Design review of a minibinder against Immunity protein 22

A leucine at the very end of the target chain is the site's most distinctive residue, meeting three hydrophobic side chains from two helices of the starting binder. The target is Immunity protein 22 from Pedobacter miscanthi, possibly a single domain of it, and the binder has 74 residues. All structures and binding effects here are computed predictions, not laboratory measurements.

Target sequence: MKFENKLGKTMYISPTERMKVIHLWMGNTALDEKTYYEYFEQEEKISHFGRNIGLDEEYDEDMIGILPIFEKPVTVQEVLQKKVPIDISSISAAIKAAGQAGINTVNAVFYITDSSITVKEPHQADYNGLSYIGAFKSAL

Starting binder: RDREFRLMLNEFFILFRDIKRKLAAGESASELSDELDELREEFEEVMEQFDNEEIKEALEEMFAEVMEEAEEQQ

Structure prediction before any mutation:
């Protein structure tokens, strides 16, 4: 399947192509769940999440995954293996990226499967208590 | 979108990935029959919740890909 026509018009990216990349945030948040979820609220405005990653429009709510805060810390490996739709081939790279950020166990994770997103640089140290781990191949 | 839907969609994605991986590793459709039945059920629930036709088409393509691979490995 091709997303470009031969005349070089590449402005549109289909949902299938957008879902091939997963952006991943992991870490240890001290927020209660109500406050944690408020970060993502858009209601005719750009969410705090959107502002933190540099969006000038609402993110696509059909593309985001926000897991409940875990009752007990979970290893990064278990999260990547069992809880988010990252491709198996990318798990080692994601573990390494988390380790470089000093993250081995986490109580929270969220992701967005949207290749049209570029997380604004410089990356913040803190996104709702979590760190941006990177963009990886999704399992989708 | 509410939290219950978010969890249901995430569960569908995880099951989809796990089944795809097992099929690629050579596990047969008969060995995965329970998981394939669960995937179909979750797919149908997810499809009831989406209004966006382009997203629904993408999910249908994902589901069809797995089911076609499973048929080849009966």
């Amino acid at each position: 399947m091709k997303f470009e026509n031969k005349l070089g018009k590449t402005m549109y990216i289909s949902p299938t192509e957008r879902m091939k990349v997963i952006h991943l945030w992991m870490g240890n948040t001290a927020l209660d769940e109500k406050t944690y979820y408020e970060y993502f609220e858009q209601e005719e405005k750009i969410s705090h999440f959107g502002r933190n990653i540099g969006l000038d429009e609402e993110y696509d709510e059909d593309m985001i995954g926000i897991l409940p805060i875990f009752e007990k810390p979970v290893t990064v490996q278990e999260v990547l293996q069992k809880k988010v739709p990252i491709d198996i081939s990318s798990i080692s790279a994601a573990i390494k990226a988390a380790g470089q950020a000093g993250i081995n166990t986490v109580n929270a994770v969220f992701y967005i499967t949207d290749s049209s997103i570029t997380v604004k640089e410089p990356h913040q140290a803190d996104y709702n208590g979590l760190s941006y781990i990177g963009a990886f191949k999704s399992a989708l | 979108r509410d939290r219950e839907f978010r969890l249901m969609l995430n569960e569908f994605f995880i099951l989809f990935r796990d089944i795809k991986r097992k099929l690629a590793a050579g596990e047969s459709a008969s060995e995965l029959s329970d998981e394939l039945d669960e995937l179909r059920e979750e797919f149908e629930e997810v499809m009831e919740q989406f209004d966006n036709e382009e997203i629904k088409e993408a999910l249908e393509e994902m589901f069809a890909e797995v089911m076609e691979e499973a048929e080849e490995q009966q």

Binder helix 1 runs from target Glu33 and Tyr37, past the stretch from Leu80 to Ile88, to the terminal Leu140. Helix 3 faces target Tyr12, Pro15, Thr16 and Asp62. Each design edits the parent sequence, meaning the best binder up to that point, and is compared with it.

After p.Phe16Ala, predicted binding to the target is reduced. In helix 1, binder Phe16 rests against target Leu140, whereas alanine makes no lasting contact. Losing the ring probably leaves that greasy terminal side chain less well covered. The starting binder remains the parent sequence.

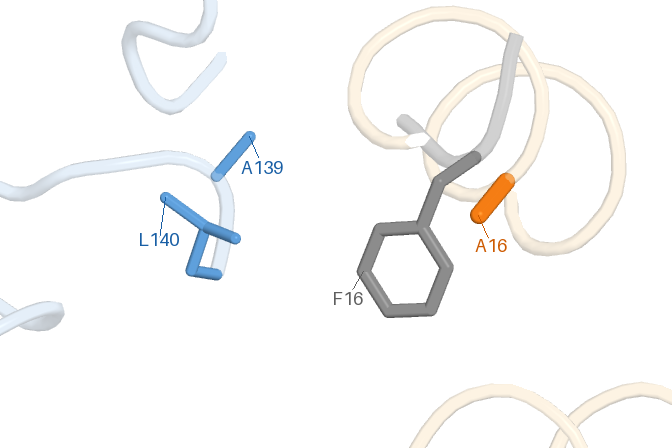
The edit p.Phe16Ala beside target Ala139 and Leu140, with the old side chain gray, the new one orange and target residues blue. Each close-up shows one of several predicted models, with close polar atoms joined by dashes; a bond that most other predictions lack is treated as absent in the text.

The design p.Arg6Lys+p.Ile14Val matches the parent sequence in predicted affinity. Like the arginine, binder Lys6 hydrogen-bonds to the backbone of target Glu61 and Ile64. Further along helix 1, Val14 keeps target Lys83 and Val84 but loses Lys82 and Pro85. Both edits preserve the side chain's character, and neither is kept.

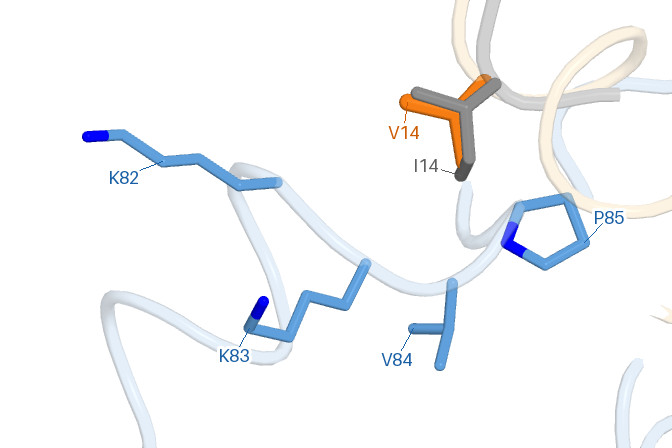
The edit p.Ile14Val with target Lys82, Lys83, Val84 and Pro85.

Introduced into helix 3, p.Ile55Arg+p.Glu61Tyr conserves the modelled affinity. Binder Arg55 retains the isoleucine's contacts with target Pro15 and Asp62 and adds Met63, though it forms no salt bridge. Binder Tyr61 gives up the glutamate's hydrogen bond to target Thr16. The effects may cancel or both be small, and the parent sequence stays.

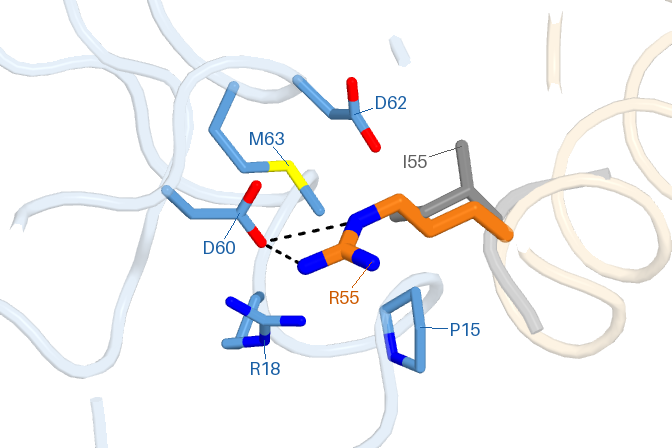
The edit p.Ile55Arg among target Pro15, Arg18, Asp60, Asp62 and Met63.

Given p.Phe13Met+p.Arg21Met, the design is expected to fall short of the parent sequence in binding. Binder Phe13 lies against target Met19, Pro85 and Leu140, and methionine trades the Met19 contact for Tyr111. Binder Met21 still touches target Ile88, as the arginine does. A flexible chain may fill this hydrophobic patch less well than a ring, but the two edits cannot be separated. Both are dropped.

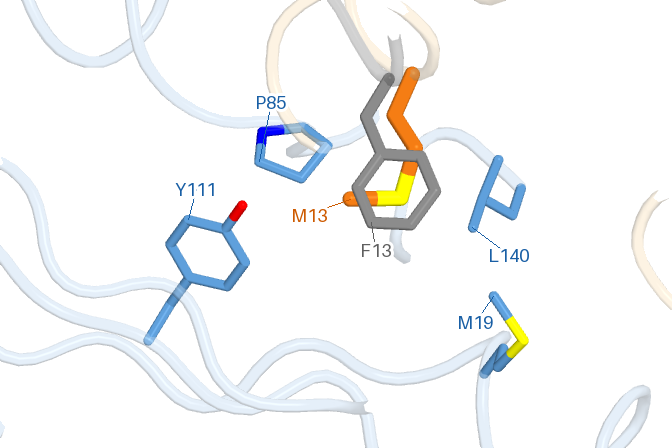
The edit p.Phe13Met with target Met19, Pro85, Tyr111 and Leu140.

With p.Phe50Val+p.Ile55Leu, the prediction is an improvement on the parent sequence. In the loop before helix 3, binder Phe50 leans on target Asp62, while valine has no stable contact. Binder Leu55 keeps Asp62 but loses Pro15. Binder Asn52 gains a hydrogen bond to target Asp62, plausibly a better partner for a carboxylate than a phenyl ring, yet binder Arg6 loses its backbone hydrogen bonds. These contacts do not fully explain the gain, and neither edit can take sole credit. The pair is carried forward.

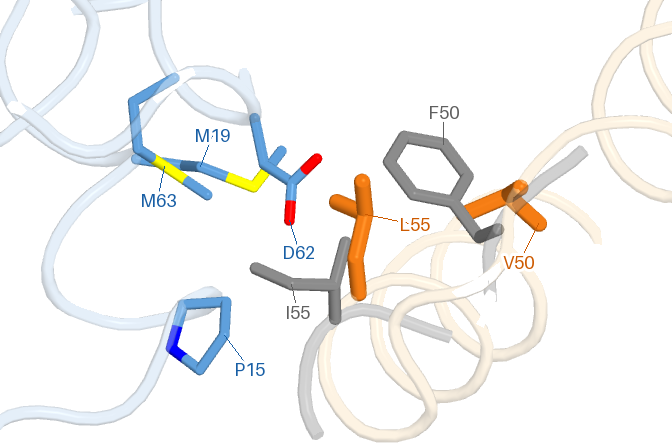
The edits p.Phe50Val+p.Ile55Leu near target Pro15, Met19, Asp62 and Met63.

Placed in this new parent sequence, p.Leu55Phe shifts predicted binding favorably. Binder Leu55 touches only target Asp62, but phenylalanine also reaches Met19 and Met63. Methionines pack well against aromatic rings, and covering both probably accounts for the gain, which comes even though binder Asn52 loses its hydrogen bond. Phe55 joins Val50 in the parent sequence.

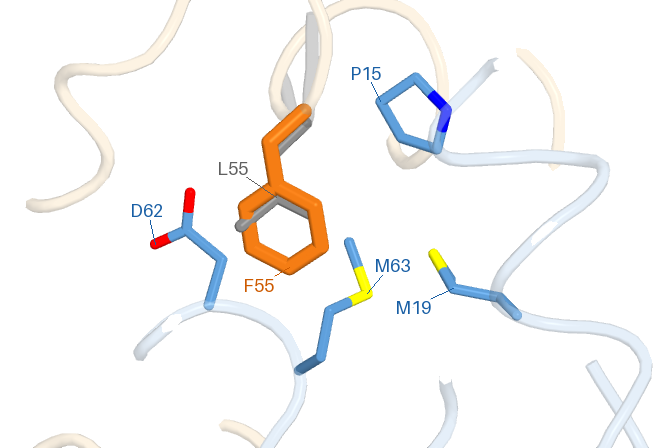
The edit p.Leu55Phe with target Pro15, Met19, Asp62 and Met63.

Computed binding after p.Arg6Lys is essentially unchanged. Binder Arg6 now has a salt bridge and a backbone hydrogen bond with target Glu61, and lies against Ile66. Lysine keeps the hydrogen bond, loses the salt bridge and moves from Ile66 to Ile64, bonding to that backbone too. The arrangements appear interchangeable, and Arg6 stays.

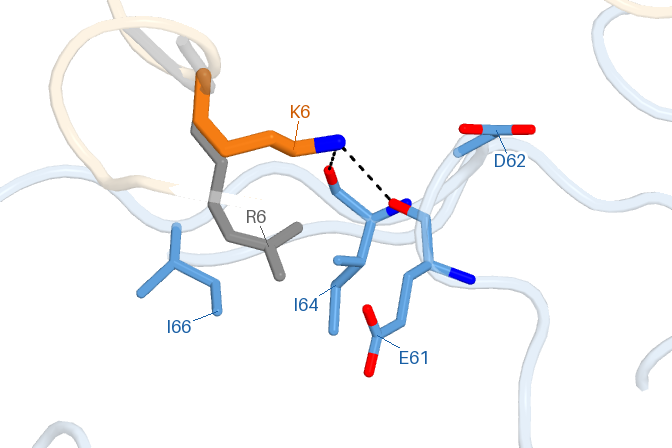
The edit p.Arg6Lys with target Glu61, Asp62, Ile64 and Ile66.

The design p.Asn52Ser is level with the parent sequence in modelled affinity. With Phe55 present, binder Asn52 only grazes target Asp62, and serine does likewise. This loop position seems to have little at stake, and the edit is not adopted.

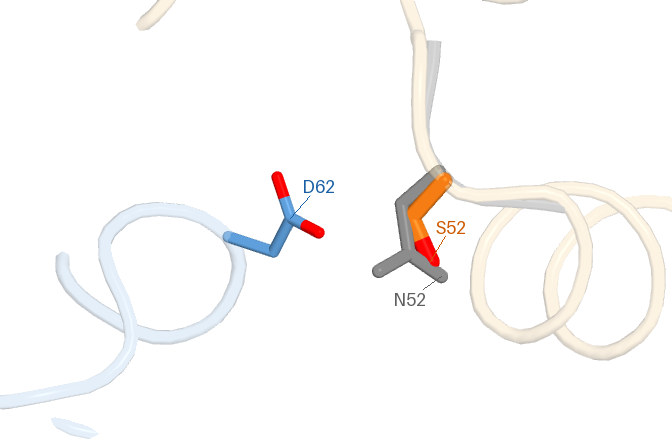
The edit p.Asn52Ser near target Asp62.

On the binder, p.Glu54Arg gives a predicted affinity that is conserved. Early in helix 3, binder Glu54 hydrogen-bonds to target Tyr12 and lies against both it and Pro15. Arginine keeps only Pro15. Neither the negative charge nor the Tyr12 bond looks essential, though Glu54 is retained.

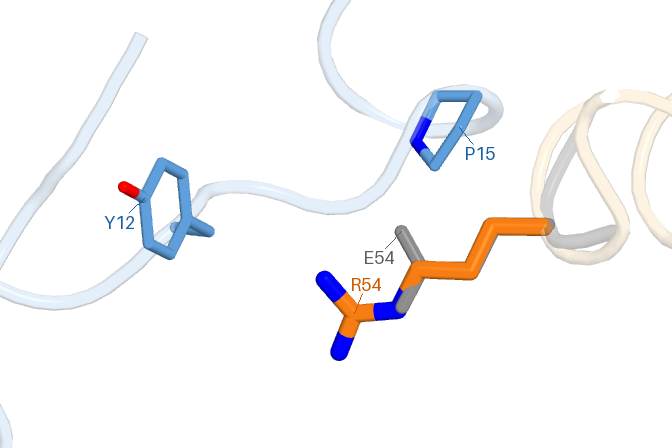
The edit p.Glu54Arg with target Tyr12 and Pro15.

Given p.Leu7Glu+p.Phe55Leu, the design is expected to bind less well than the parent sequence. Binder Leu7 sits on target Pro68, which the charged glutamate hardly reaches. Binder Leu55 holds target Met19 and Asp62 but loses Met63, and binder Phe13 also slips off Met19. The earlier comparison at position 55 makes the missing ring a likely contributor, leaving the cost of Glu7 uncertain. Neither edit is kept.

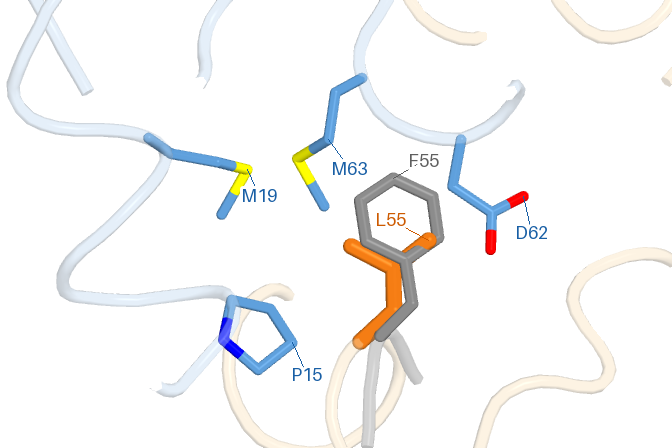
The edit p.Phe55Leu with target Pro15, Met19, Asp62 and Met63.

For p.Ser28Thr, the prediction is no real change from the parent sequence. Binder position 28 is in a loop away from the interface, where neither side chain holds a target contact. The added methyl group has nothing on the target to meet, and Ser28 stays.

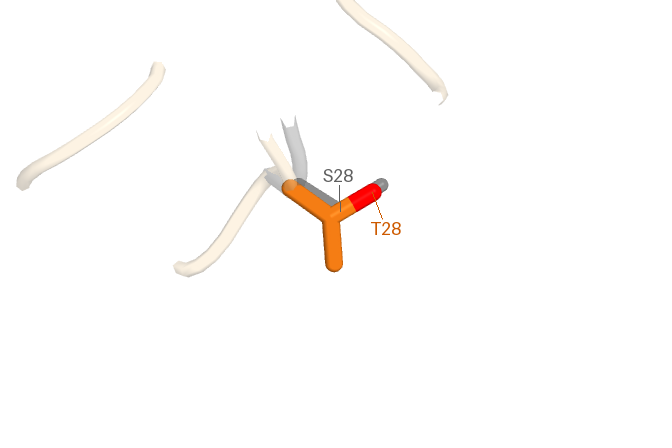
The edit p.Ser28Thr, with no target residue close enough to draw.

Placed in the parent sequence, p.Arg21His+p.Gln73Asn leaves modelled binding about where it was. Binder His21 touches target Ile88 just as the arginine does, while position 73, at the far end of helix 3, stays clear of the target with either residue. The Ile88 contact apparently does not require arginine. The edits are set aside.

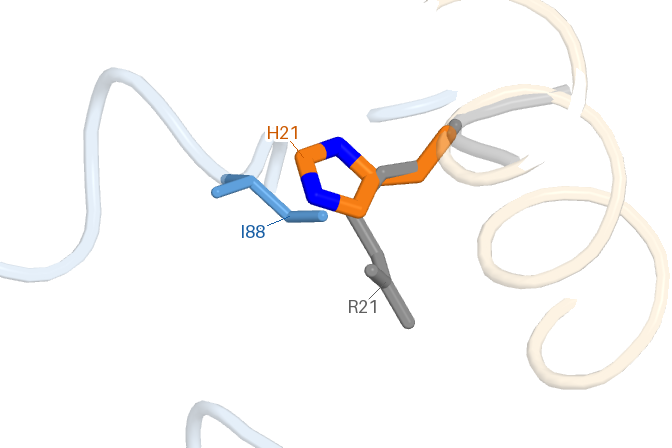
The edit p.Arg21His beside target Ile88.

After p.Asn10Thr+p.Ile14Val, predicted binding is about the same. Binder Asn10 hydrogen-bonds to target Tyr111 and the backbone of Lys83. Threonine keeps the Tyr111 bond and packing but not the backbone bond, and binder Val14 again loses target Lys82 and Pro85. A hydroxyl seems an adequate partner for the tyrosine. The parent sequence is unchanged.

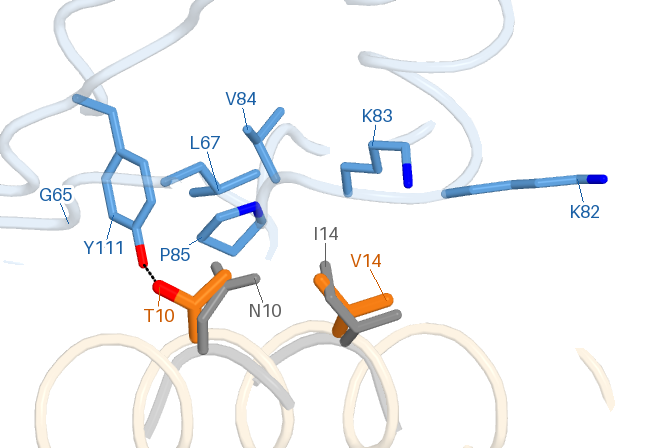
The edits p.Asn10Thr+p.Ile14Val with target Lys82, Lys83, Val84, Pro85 and Tyr111.

The design p.Ile14Ala has a predicted affinity far below that of the parent sequence. Binder Ile14 nestles against target Lys82, Lys83, Val84 and Pro85, but alanine merely brushes Lys82. Binder Arg17, one helical turn away, also loses its contact with target Ile88. A lone methyl group probably leaves a gap in the middle of the interface, and the edit is rejected.

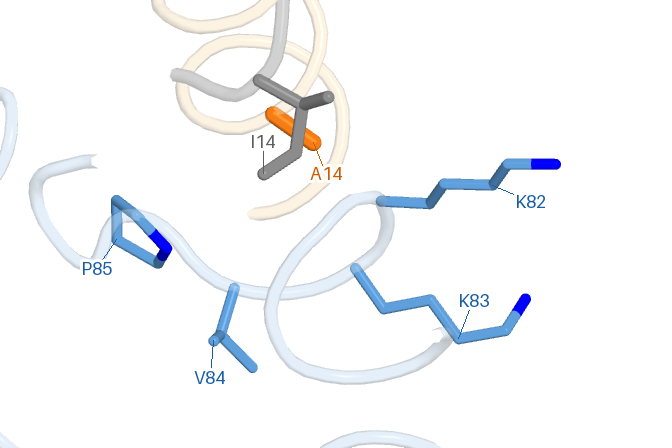
The edit p.Ile14Ala with target Lys82, Lys83, Val84 and Pro85.

Introduced alone, p.Ile14Val conserves the computed affinity. Binder Val14 loses target Lys82 and Pro85 but still lies against Lys83 and Val84. Set beside alanine, this suggests that a branched hydrophobic group on those two residues supplies most of what the position offers. Ile14 remains.

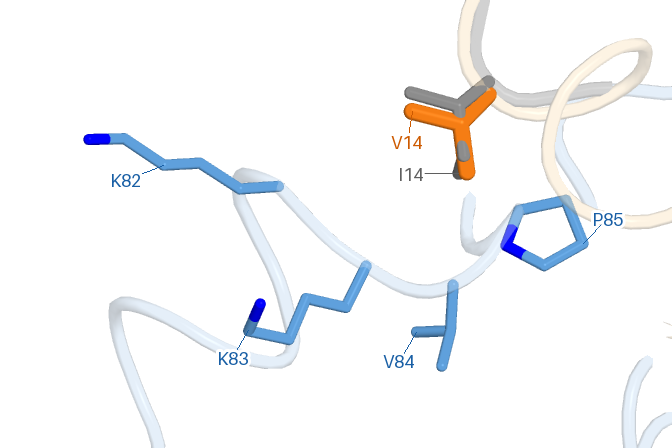
The edit p.Ile14Val against target Lys82, Lys83, Val84 and Pro85.

Given p.Glu54Arg+p.Phe55Leu, the design is expected to trail the parent sequence in binding. Binder Arg54 again loses target Tyr12, and Leu55 keeps Asp62 without either methionine. Binder Asn52 regains its hydrogen bond to target Asp62, but Phe13 loses Met19. Since p.Glu54Arg alone is neutral, removal of the Phe55 ring is the likely cause. Both edits are dropped.

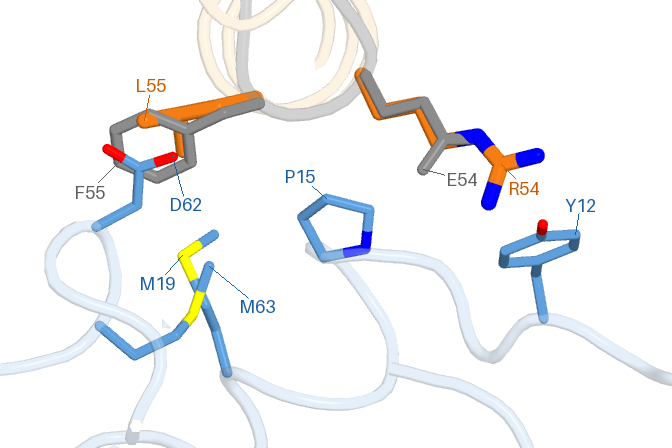
The edits p.Glu54Arg+p.Phe55Leu with target Tyr12, Pro15, Met19, Asp62 and Met63.

For p.Arg6Met, modelled binding shows no clear change from the parent sequence. Binder Met6 keeps the contact with target Ile66 while giving up both the salt bridge and the hydrogen bond to target Glu61. Those polar links may add little once the cost of shedding water is paid. Arg6 is retained.

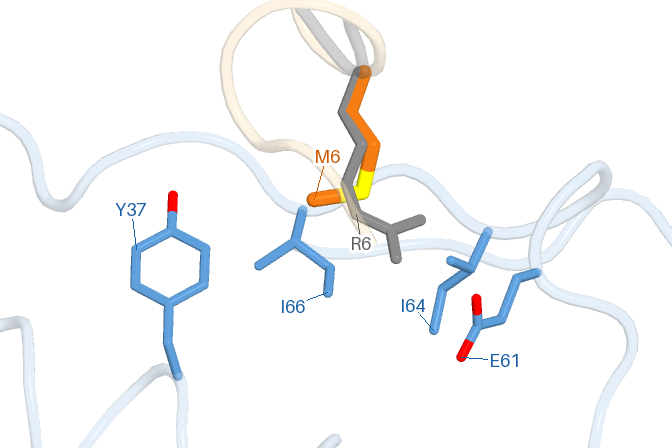
The edit p.Arg6Met with target Tyr37, Glu61, Ile64 and Ile66.

Placed in the parent sequence, p.Leu7Ile leaves predicted binding much as it was. Either binder side chain lies against target Pro68, so this contact seems indifferent to where the chain branches. Leu7 stays.

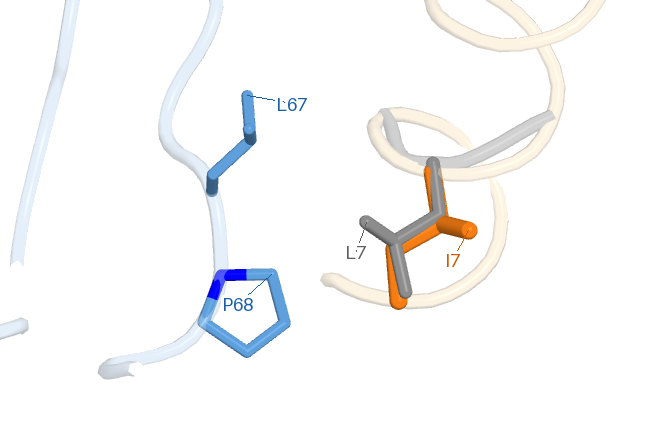
The edit p.Leu7Ile with target Leu67 and Pro68.

The best design overall is the starting binder with p.Phe50Val+p.Ile55Phe. It is predicted to bind far better than the start, and its interface is modelled with confidence.

Final binder: RDREFRLMLNEFFILFRDIKRKLAAGESASELSDELDELREEFEEVMEQVDNEEFKEALEEMFAEVMEEAEEQQ

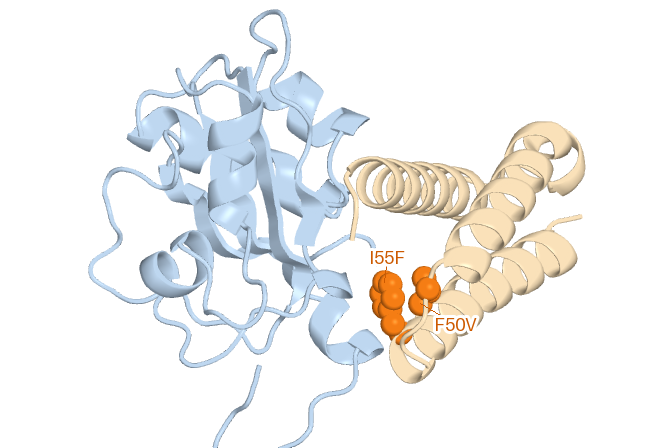
The final complex, with the target pale blue, the binder pale orange and the side chains that differ from the start as orange spheres.

The predictions favor a binder that covers this target's hydrophobic patches. Binder position 14 needs a branched side chain, isoleucine or valine, against target Lys83 and Val84. Position 55 does best with phenylalanine spanning target Met19, Asp62 and Met63, and position 16 prefers phenylalanine to alanine over target Leu140. Phe13 is worth keeping and Val50 belongs to the best design, although each is tested only in a paired edit. Binder Arg17, which hydrogen-bonds to the backbone of target Leu80, Gln81, Val84 and Ile86, and Arg3, which pairs with target Glu33, look useful but are never varied.

The models allow more freedom elsewhere on the binder, accepting arginine, lysine or methionine at position 6, leucine or isoleucine at 7, asparagine or serine at 52, and either charge at 54. Thr10 and His21 are also tolerated within paired edits. What the predictions advise against is alanine at 14 above all, along with alanine at 16 and leucine in place of the ring at 55.